User: Which surface of the target does this minibinder cover? The target is V-type proton ATPase subunit E from a Trueperaceae bacterium, and the binder has 63 residues.

Target: MANLSALLEKEASAEIEAILSEAQKRASEIVSKAKEEAATIASQRARAAANQAEALMVRAKSAAQLESSSLRLKAQHGAVESVMEAAKAKIAALKGKNYEEVLGKLLKEAADSVNGKVKEVIVNPKDQKLADKLVADAGLKAKVSTNDSVESGVRLKAEGSNVTIENSLSGRLAALQDELASEVSSVLFGKEA

Starting binder: MEAIAEALLDFLAGRPLDPDEDVDPVEAPGDVPDDPEEAREAYRRFVRFLRRLQRRSRRARSS

Structure prediction before any mutation:
Amino acid sequence: MANLSALLEKEASAEIEAILSEAQKRASEIVSKAKEEAATIASQRARAAANQAEALMVRAKSAAQLESSSLRLKAQHGAVESVMEAAKAKIAALKGKNYEEVLGKLLKEAADSVNGKVKEVIVNPKDQKLADKLVADAGLKAKVSTNDSVESGVRLKAEGSNVTIENSLSGRLAALQDELASEVSSVLFGKEA
Amino acid sequence: MEAIAEALLDFLAGRPLDPDEDVDPVEAPGDVPDDPEEAREAYRRFVRFLRRLQRRSRRARSS
Repeated sequence: MANLSALLEKEASAEIEAILSEAQKRASEIVSKAKEEAATIASQRARAAANQAEALMVRAKSAAQLESSSLRLKAQHGAVESVMEAAKAKIAALKGKNYEEVLGKLLKEAADSVNGKVKEVIVNPKDQKLADKLVADAGLKAKVSTNDSVESGVRLKAEGSNVTIENSLSGRLAALQDELASEVSSVLFGKEA
Repeated sequence: MEAIAEALLDFLAGRPLDPDEDVDPVEAPGDVPDDPEEAREAYRRFVRFLRRLQRRSRRARSS
């Protein structure tokens, strides 16, 4: 009979210990799961922040590269235009014997294109006396007349046809401008092929 | 810049072109010139281009 009370107390103590052990196990599992979840969230947020930072950097770098390229192209175009304008200024500044040689060459080239069959030579009013001399020296049977629209060159009318030949430094520059500007750009800013 | 513009004038006028002429180096606008030898080589290439273009124009007129 006394042993029955000890048996009940022993069984109650075992049940209490089982309840406490189960509670400690569950508490440990909750803490462990919470730590795992916190580490996963921290890792995911760090990775997302790194990805977002990288994406922002790529976009900013791309935008800066485009802006830099645009500014460089504008400056390159301006430099090429400056060279072409300097060439035009040198054409306009030609005078004296250098200009006489140039005008003589331009006249000869134009006359040769029509086999010397020149009816009329049209020049700028400033060049009339020089043109009279050059026509006579070339042995051409052509009338010399003037027109303000002719710059740094000659305009010929061929004998027996409606063919008009214009040969001027400004006209040559305009005719080749795109090809010349492209090569000027290559020289100033280009790389070897 | 002045050397290139002068070469353009010589080309347009039908004057002889010398790639090895001793002229001022080519300079880029807005930037400091980097290498004088590189600038001279760029000028030489440009003058050779002009000589090539000048020969091409003469053949086109002759035909």

Advisor: It covers a largely helical surface, where nonpolar target residues such as V83, A87, I91, L176 and V184 lie among the charged K90, R172, E179 and E183. Two binder helices supply most of the contacts. All structures and binding changes discussed here come from computation, with no measurement to confirm them.

User: The first trial is R15N. This binder loop arginine only grazes target L94, N98, V102 and K105. What happens?

Advisor: The mutation is expected to reduce affinity, so the start remains the parent, meaning the best design so far. The variant cannot be placed reliably on the target, and arginine's faint contacts do not explain why.

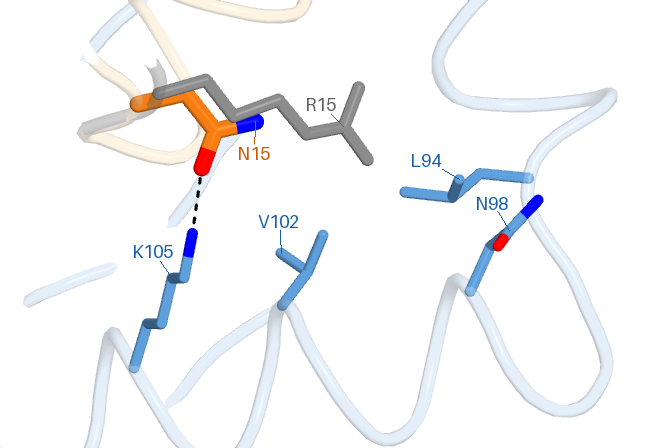
R15N near target L94, N98, V102 and K105, with the old side chain gray, the new one orange and target residues blue. These views use one predicted model apiece and draw its polar contacts as dashes; only those that persist from model to model count as bonds in the text.

User: What about S57E, where the second-helix serine has no consistent target contact?

Advisor: It is computed to be favorable and becomes part of the parent. E57 rests against target L176, perhaps because its longer side chain spans a gap that serine cannot. Binder F11 also gains target L180, while binder L9 leaves target K90.

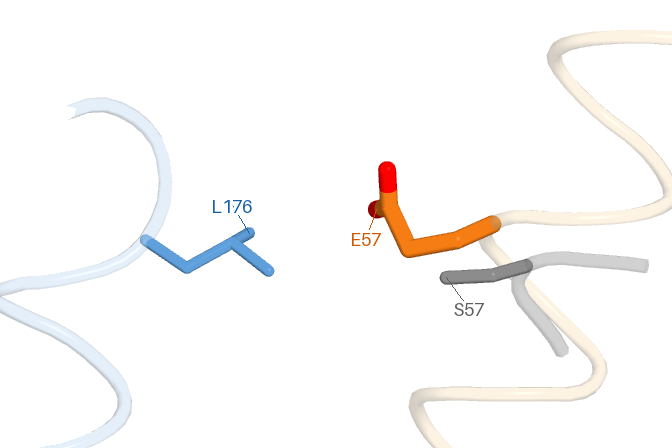
S57E beside target L176.

User: And L12Y/F49N? Binder L12 touches target R172 and L173, with a backbone hydrogen bond to R172, and F49 lies against target E179 and E183.

Advisor: The pair gives a predicted loss. Y12 adds target I91 and L180, and N49 hydrogen-bonds to E183 but leaves E179. The backbone hydrogen bond from binder G14 to target K105 also disappears. The additions may not repay those losses, though neither mutation is isolated.

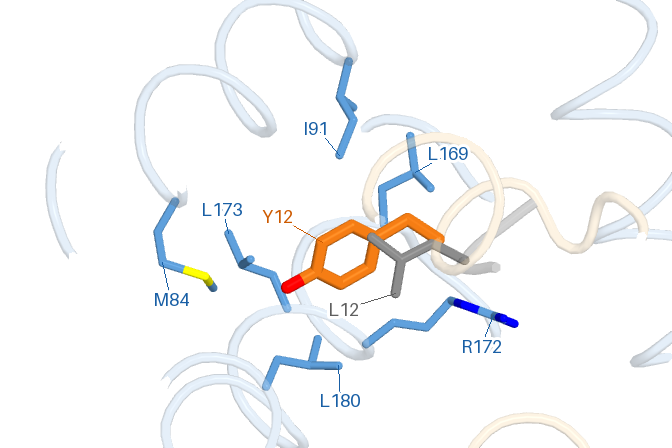
L12Y among target I91, R172, L173 and L180.

User: How does A13E/R15M fare? Both original residues brush the target around V102 and K105.

Advisor: It is strongly disfavored by the calculation. E13 meets V102 and M15 skims K105, but binder G14 loses its hydrogen bond and F11 its contact with target L180. A charge against nonpolar V102 may be costly, although the two effects cannot be separated.

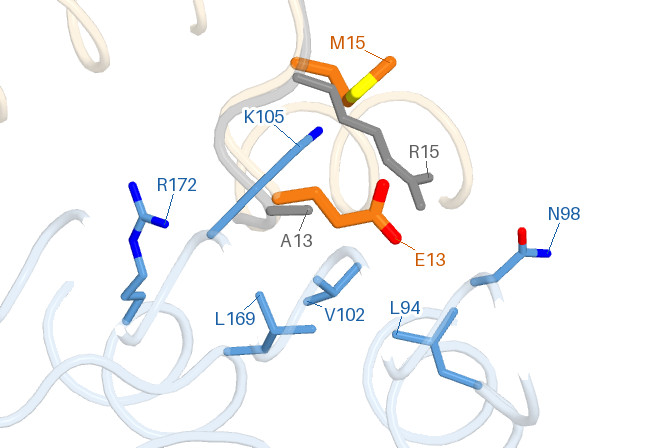
A13E/R15M near target N98, V102, K105, L169 and R172.

User: Binder E6 forms a salt bridge with target K90. What does E6Q do?

Advisor: Predicted affinity is about the same, and the parent keeps E6. Glutamine hydrogen-bonds to K90, which may stand in for the charge pair.

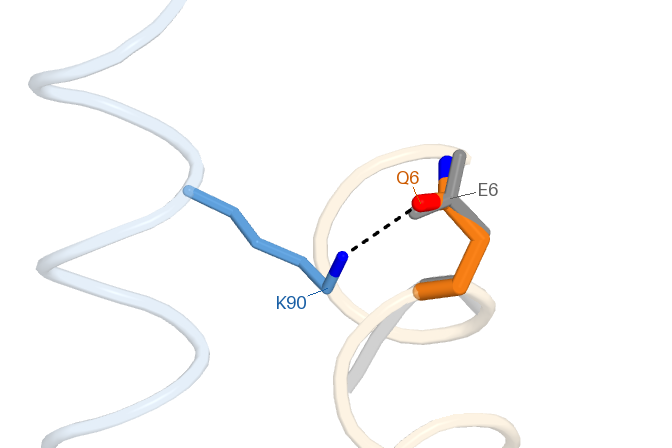
E6Q beside target K90.

User: Binder E2 also pairs with K90. What about E2S?

Advisor: That is computed to be neutral, so the parent stays. Serine hardly reaches K90, suggesting that this salt bridge contributes little.

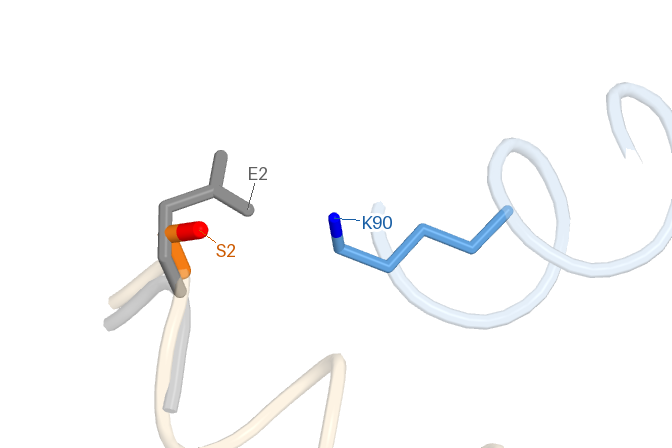
E2S beside target K90.

User: What of L8Y, where the first-helix leucine sits against target A87 and L180?

Advisor: A large predicted loss follows, with no dependable binding arrangement. Tyrosine is probably too bulky or too polar for this nonpolar site.

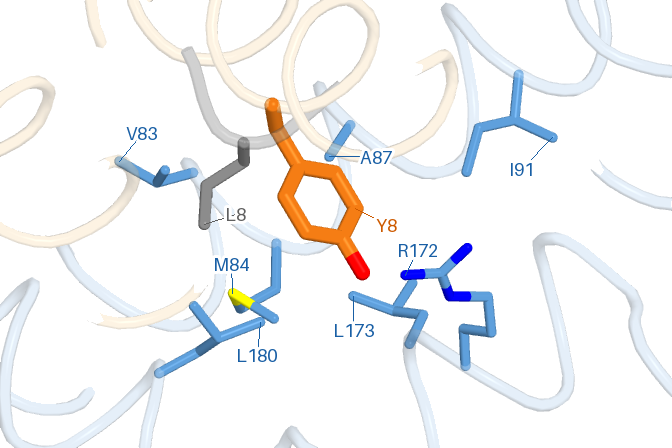
L8Y among target V83, M84, A87, I91, L173 and L180.

User: And E2D, shortening the binder side chain that pairs with target K90?

Advisor: The calculation shows essentially no change, and the parent stands. Aspartate keeps the salt bridge, but with serine doing as well, the position appears tolerant.

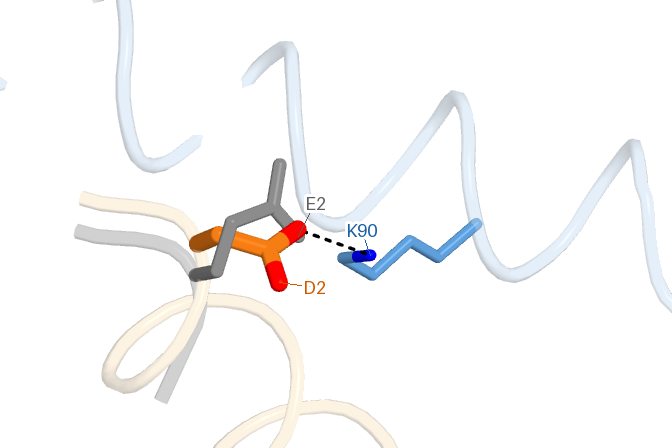
E2D beside target K90.

User: How about L8I/P33I? L8 contacts target A87 and L180, while the binder's loop residue P33 has no regular partner.

Advisor: This pair is expected to enhance affinity, and both mutations enter the parent. I8 keeps A87 but gives up L180, I33 reaches target L188, and binder A42 gains target V187. The added nonpolar contact may outweigh what is lost, but neither mutation can take the credit alone.

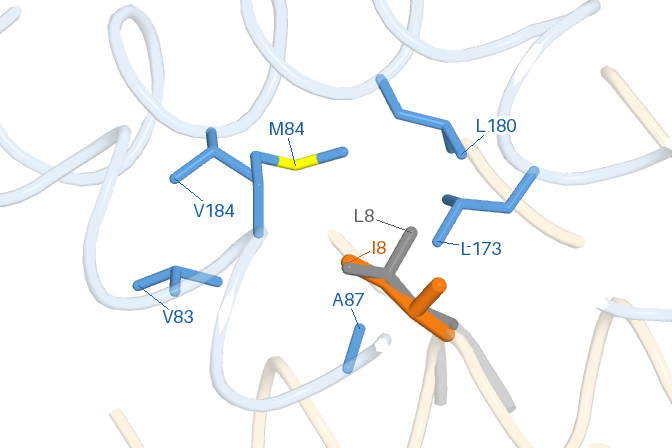
L8I among target V83, M84, A87, L180 and V184.

User: What about E2S/I4M? E2 bridges to target K90, and binder I4 now touches target V83 and L188.

Advisor: The result is a predicted gain, and both are carried forward. S2 makes only glancing contact with K90, while M4 moves onto target V184. Since E2S alone is neutral in an earlier parent, methionine is the likelier cause, perhaps because its flexible chain fits the surface better.

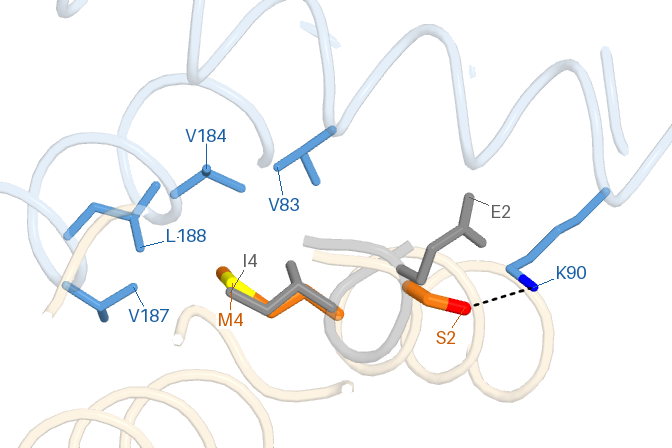
E2S/I4M near target V83, K90, V184, V187 and L188.

User: And M1F/L9V? Binder M1 lies on target V83 and L188, and L9 on target K90, I91 and L94.

Advisor: Together they are computed to be unfavorable. F1 covers target A79, S82 and V83 but leaves L188, V9 reaches only target A87 and I91, and binder G14 loses its hydrogen bond. Valine may be too short, though either mutation could be responsible.

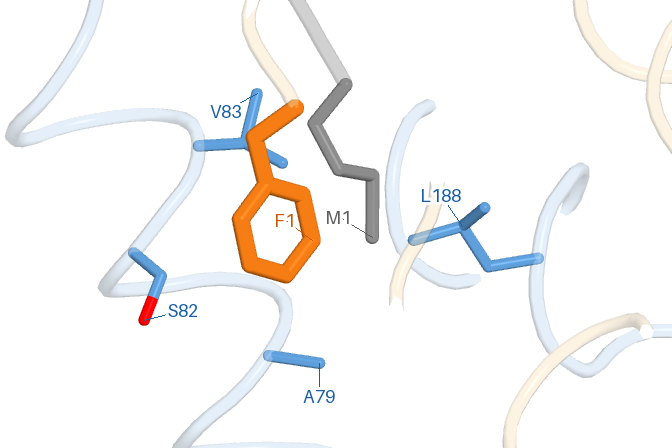
M1F near target A79, S82, V83 and L188.

User: Binder F11 leans on target L176. What does F11W do?

Advisor: It is expected to reduce affinity. Tryptophan adds target L180, and binder E57 pairs with target R172, while binder M1 loses target L188. These contacts do not readily explain the result.

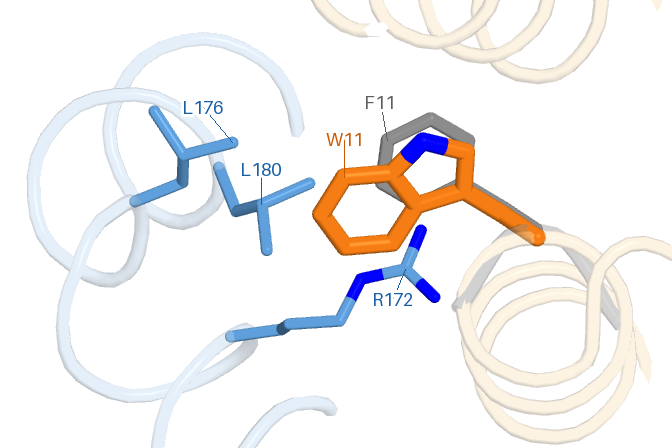
F11W beside target R172, L176 and L180.

User: What about S2D/A42F? S2 scarcely meets target K90, and A42, in the binder's second helix, sits against target V187.

Advisor: The predicted loss is large. D2 forms a salt bridge with K90, F42 meets target F189, and the binder shifts, losing contacts at M1, M4 and G14 while gaining others. Serine and aspartate behave alike at position 2 in earlier trials, so the bulky ring probably forces the move.

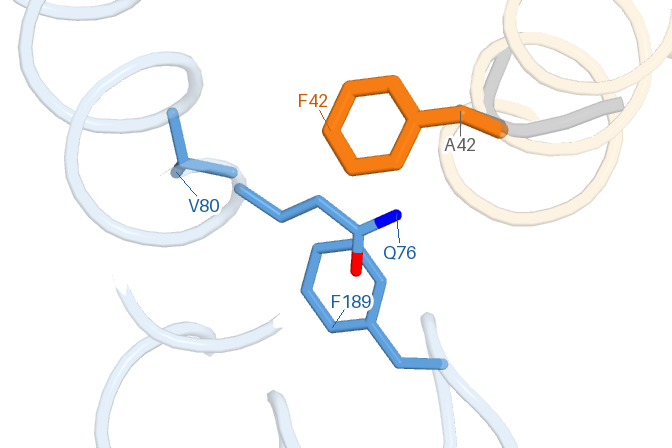
A42F near target Q76, V80 and F189, with the old binder laid onto the new pose.

User: Binder F46 spans target E183, V184 and V187. How does F46K fare?

Advisor: It is computed to be highly unfavorable, and no trustworthy placement emerges. Lysine could in principle pair with E183, but it likely cannot replace a ring covering the valines.

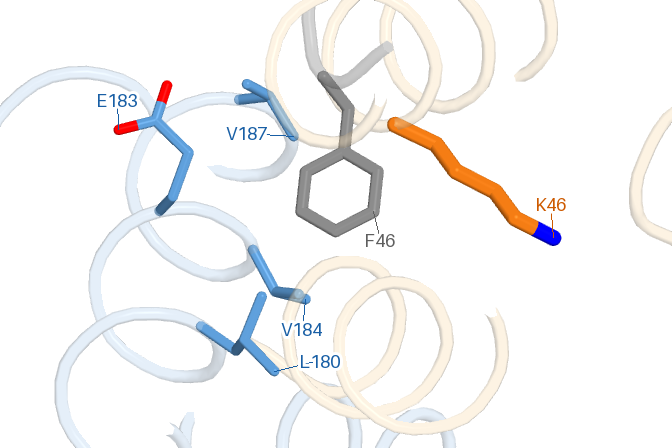
F46K laid onto the earlier pose, near target L180, E183, V184 and V187.

User: And L12D/F49N? L12 still sits by target R172 and L173, and F49 by target E179 and E183.

Advisor: Affinity is expected to fall sharply, and the model gives no reliable complex. Burying aspartate near L173 could be costly despite the neighboring arginine, although F49N may contribute too.

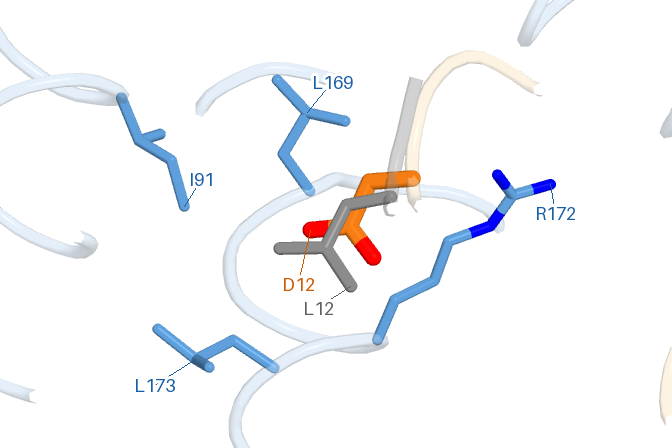
L12D laid onto the earlier pose, near target I91, L169, R172 and L173.

User: What of L50I, where the binder's leucine just brushes target L180?

Advisor: It is disfavored by the calculation. Isoleucine touches L180 just as lightly, and binder E57 gains a salt bridge to target R172, so the contacts offer no explanation. Branching near the backbone may suit this spot in the helix less well.

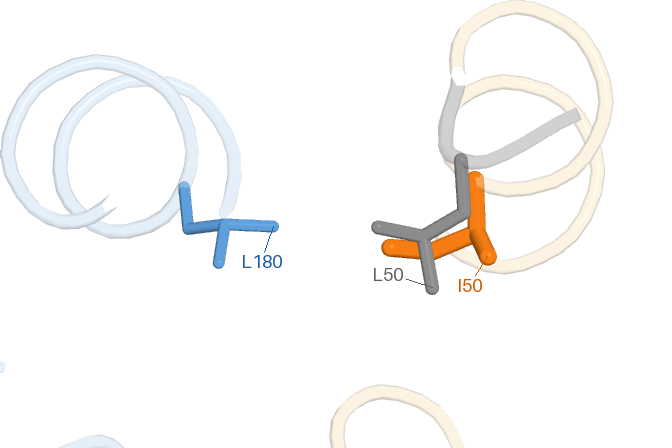
L50I beside target L180.

User: How about R15A, given that arginine's light contact with target N98, V102 and K105?

Advisor: No appreciable change is predicted, and the parent keeps R15. Alanine makes no lasting target contact, so the arginine seems dispensable. The predicted loss with R15N may therefore reflect something particular to asparagine.

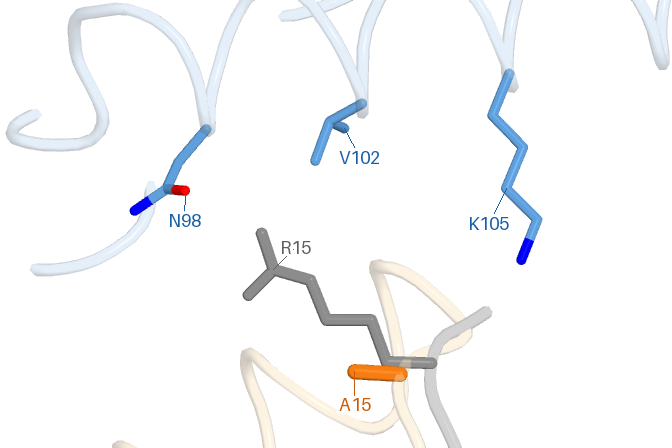
R15A near target N98, V102 and K105.

User: And R15Y/F46I? R15 skirts that same patch, while F46 covers target E183, V184 and V187.

Advisor: This is a large predicted loss. Y15 hydrogen-bonds to target E101 and lies against V102 and K105, but I46 no longer reaches V187, and binder M4, G14 and A42 lose contacts. Removing the ring is a plausible cause, consistent with F46K, though this trial does not isolate it.

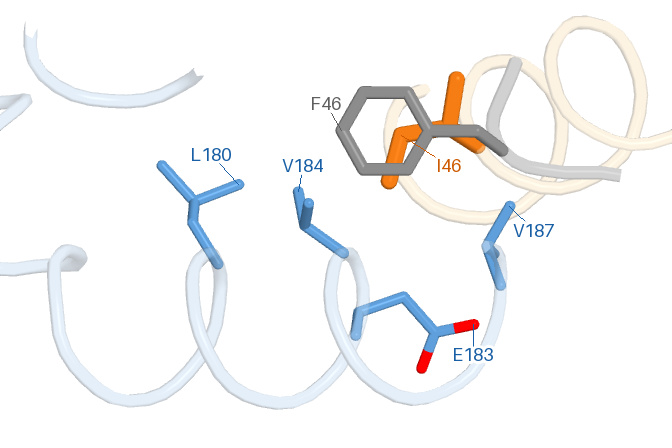
F46I near target L180, E183, V184 and V187.

User: Which design ranks best overall?

Advisor: The one carrying E2S/I4M/L8I/P33I/S57E, a large predicted gain over the start with a confidently modelled interface.

Its sequence: MSAMAEAILDFLAGRPLDPDEDVDPVEAPGDVIDDPEEAREAYRRFVRFLRRLQRRERRARSS

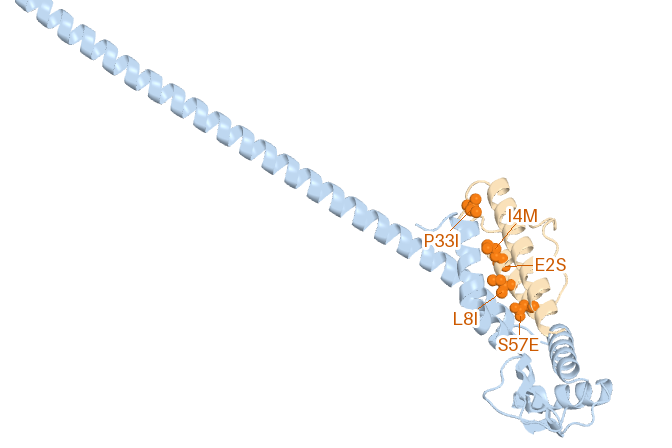
The final complex, with the target pale blue, the binder pale orange and side chains that differ from the start as orange spheres.

User: What does this target want from a binder?

Advisor: The predictions favor a nonpolar face of moderately sized side chains. On the binder's first helix, M4 meets target V184, A5 and I8 meet A87, L9 meets I91 and L94, F11 meets L176, and L12 meets R172 and L173. Binder loop residues M1, P29 and I33 gather around target L188. On the second helix, the favored pattern is a small A42 against target V187, with aromatic F46 and F49 covering target E179, E183, V184 and V187.

Polar contacts complete the modelled interface: binder E6 pairs with target K90, binder R56 with target E179, and the backbone of binder G14 with target K105. Glutamate is favored over serine at binder position 57, whereas position 2 is permissive and position 6 accepts glutamine.

The calculations argue against tyrosine at binder position 8, tryptophan at 11, asparagine at 15, lysine at 46 and isoleucine at 50. Less directly, paired mutations warn against negative charge at 12 or 13, bulk at 42 and loss of the ring at 49. Extra contacts alone do not ensure a predicted gain.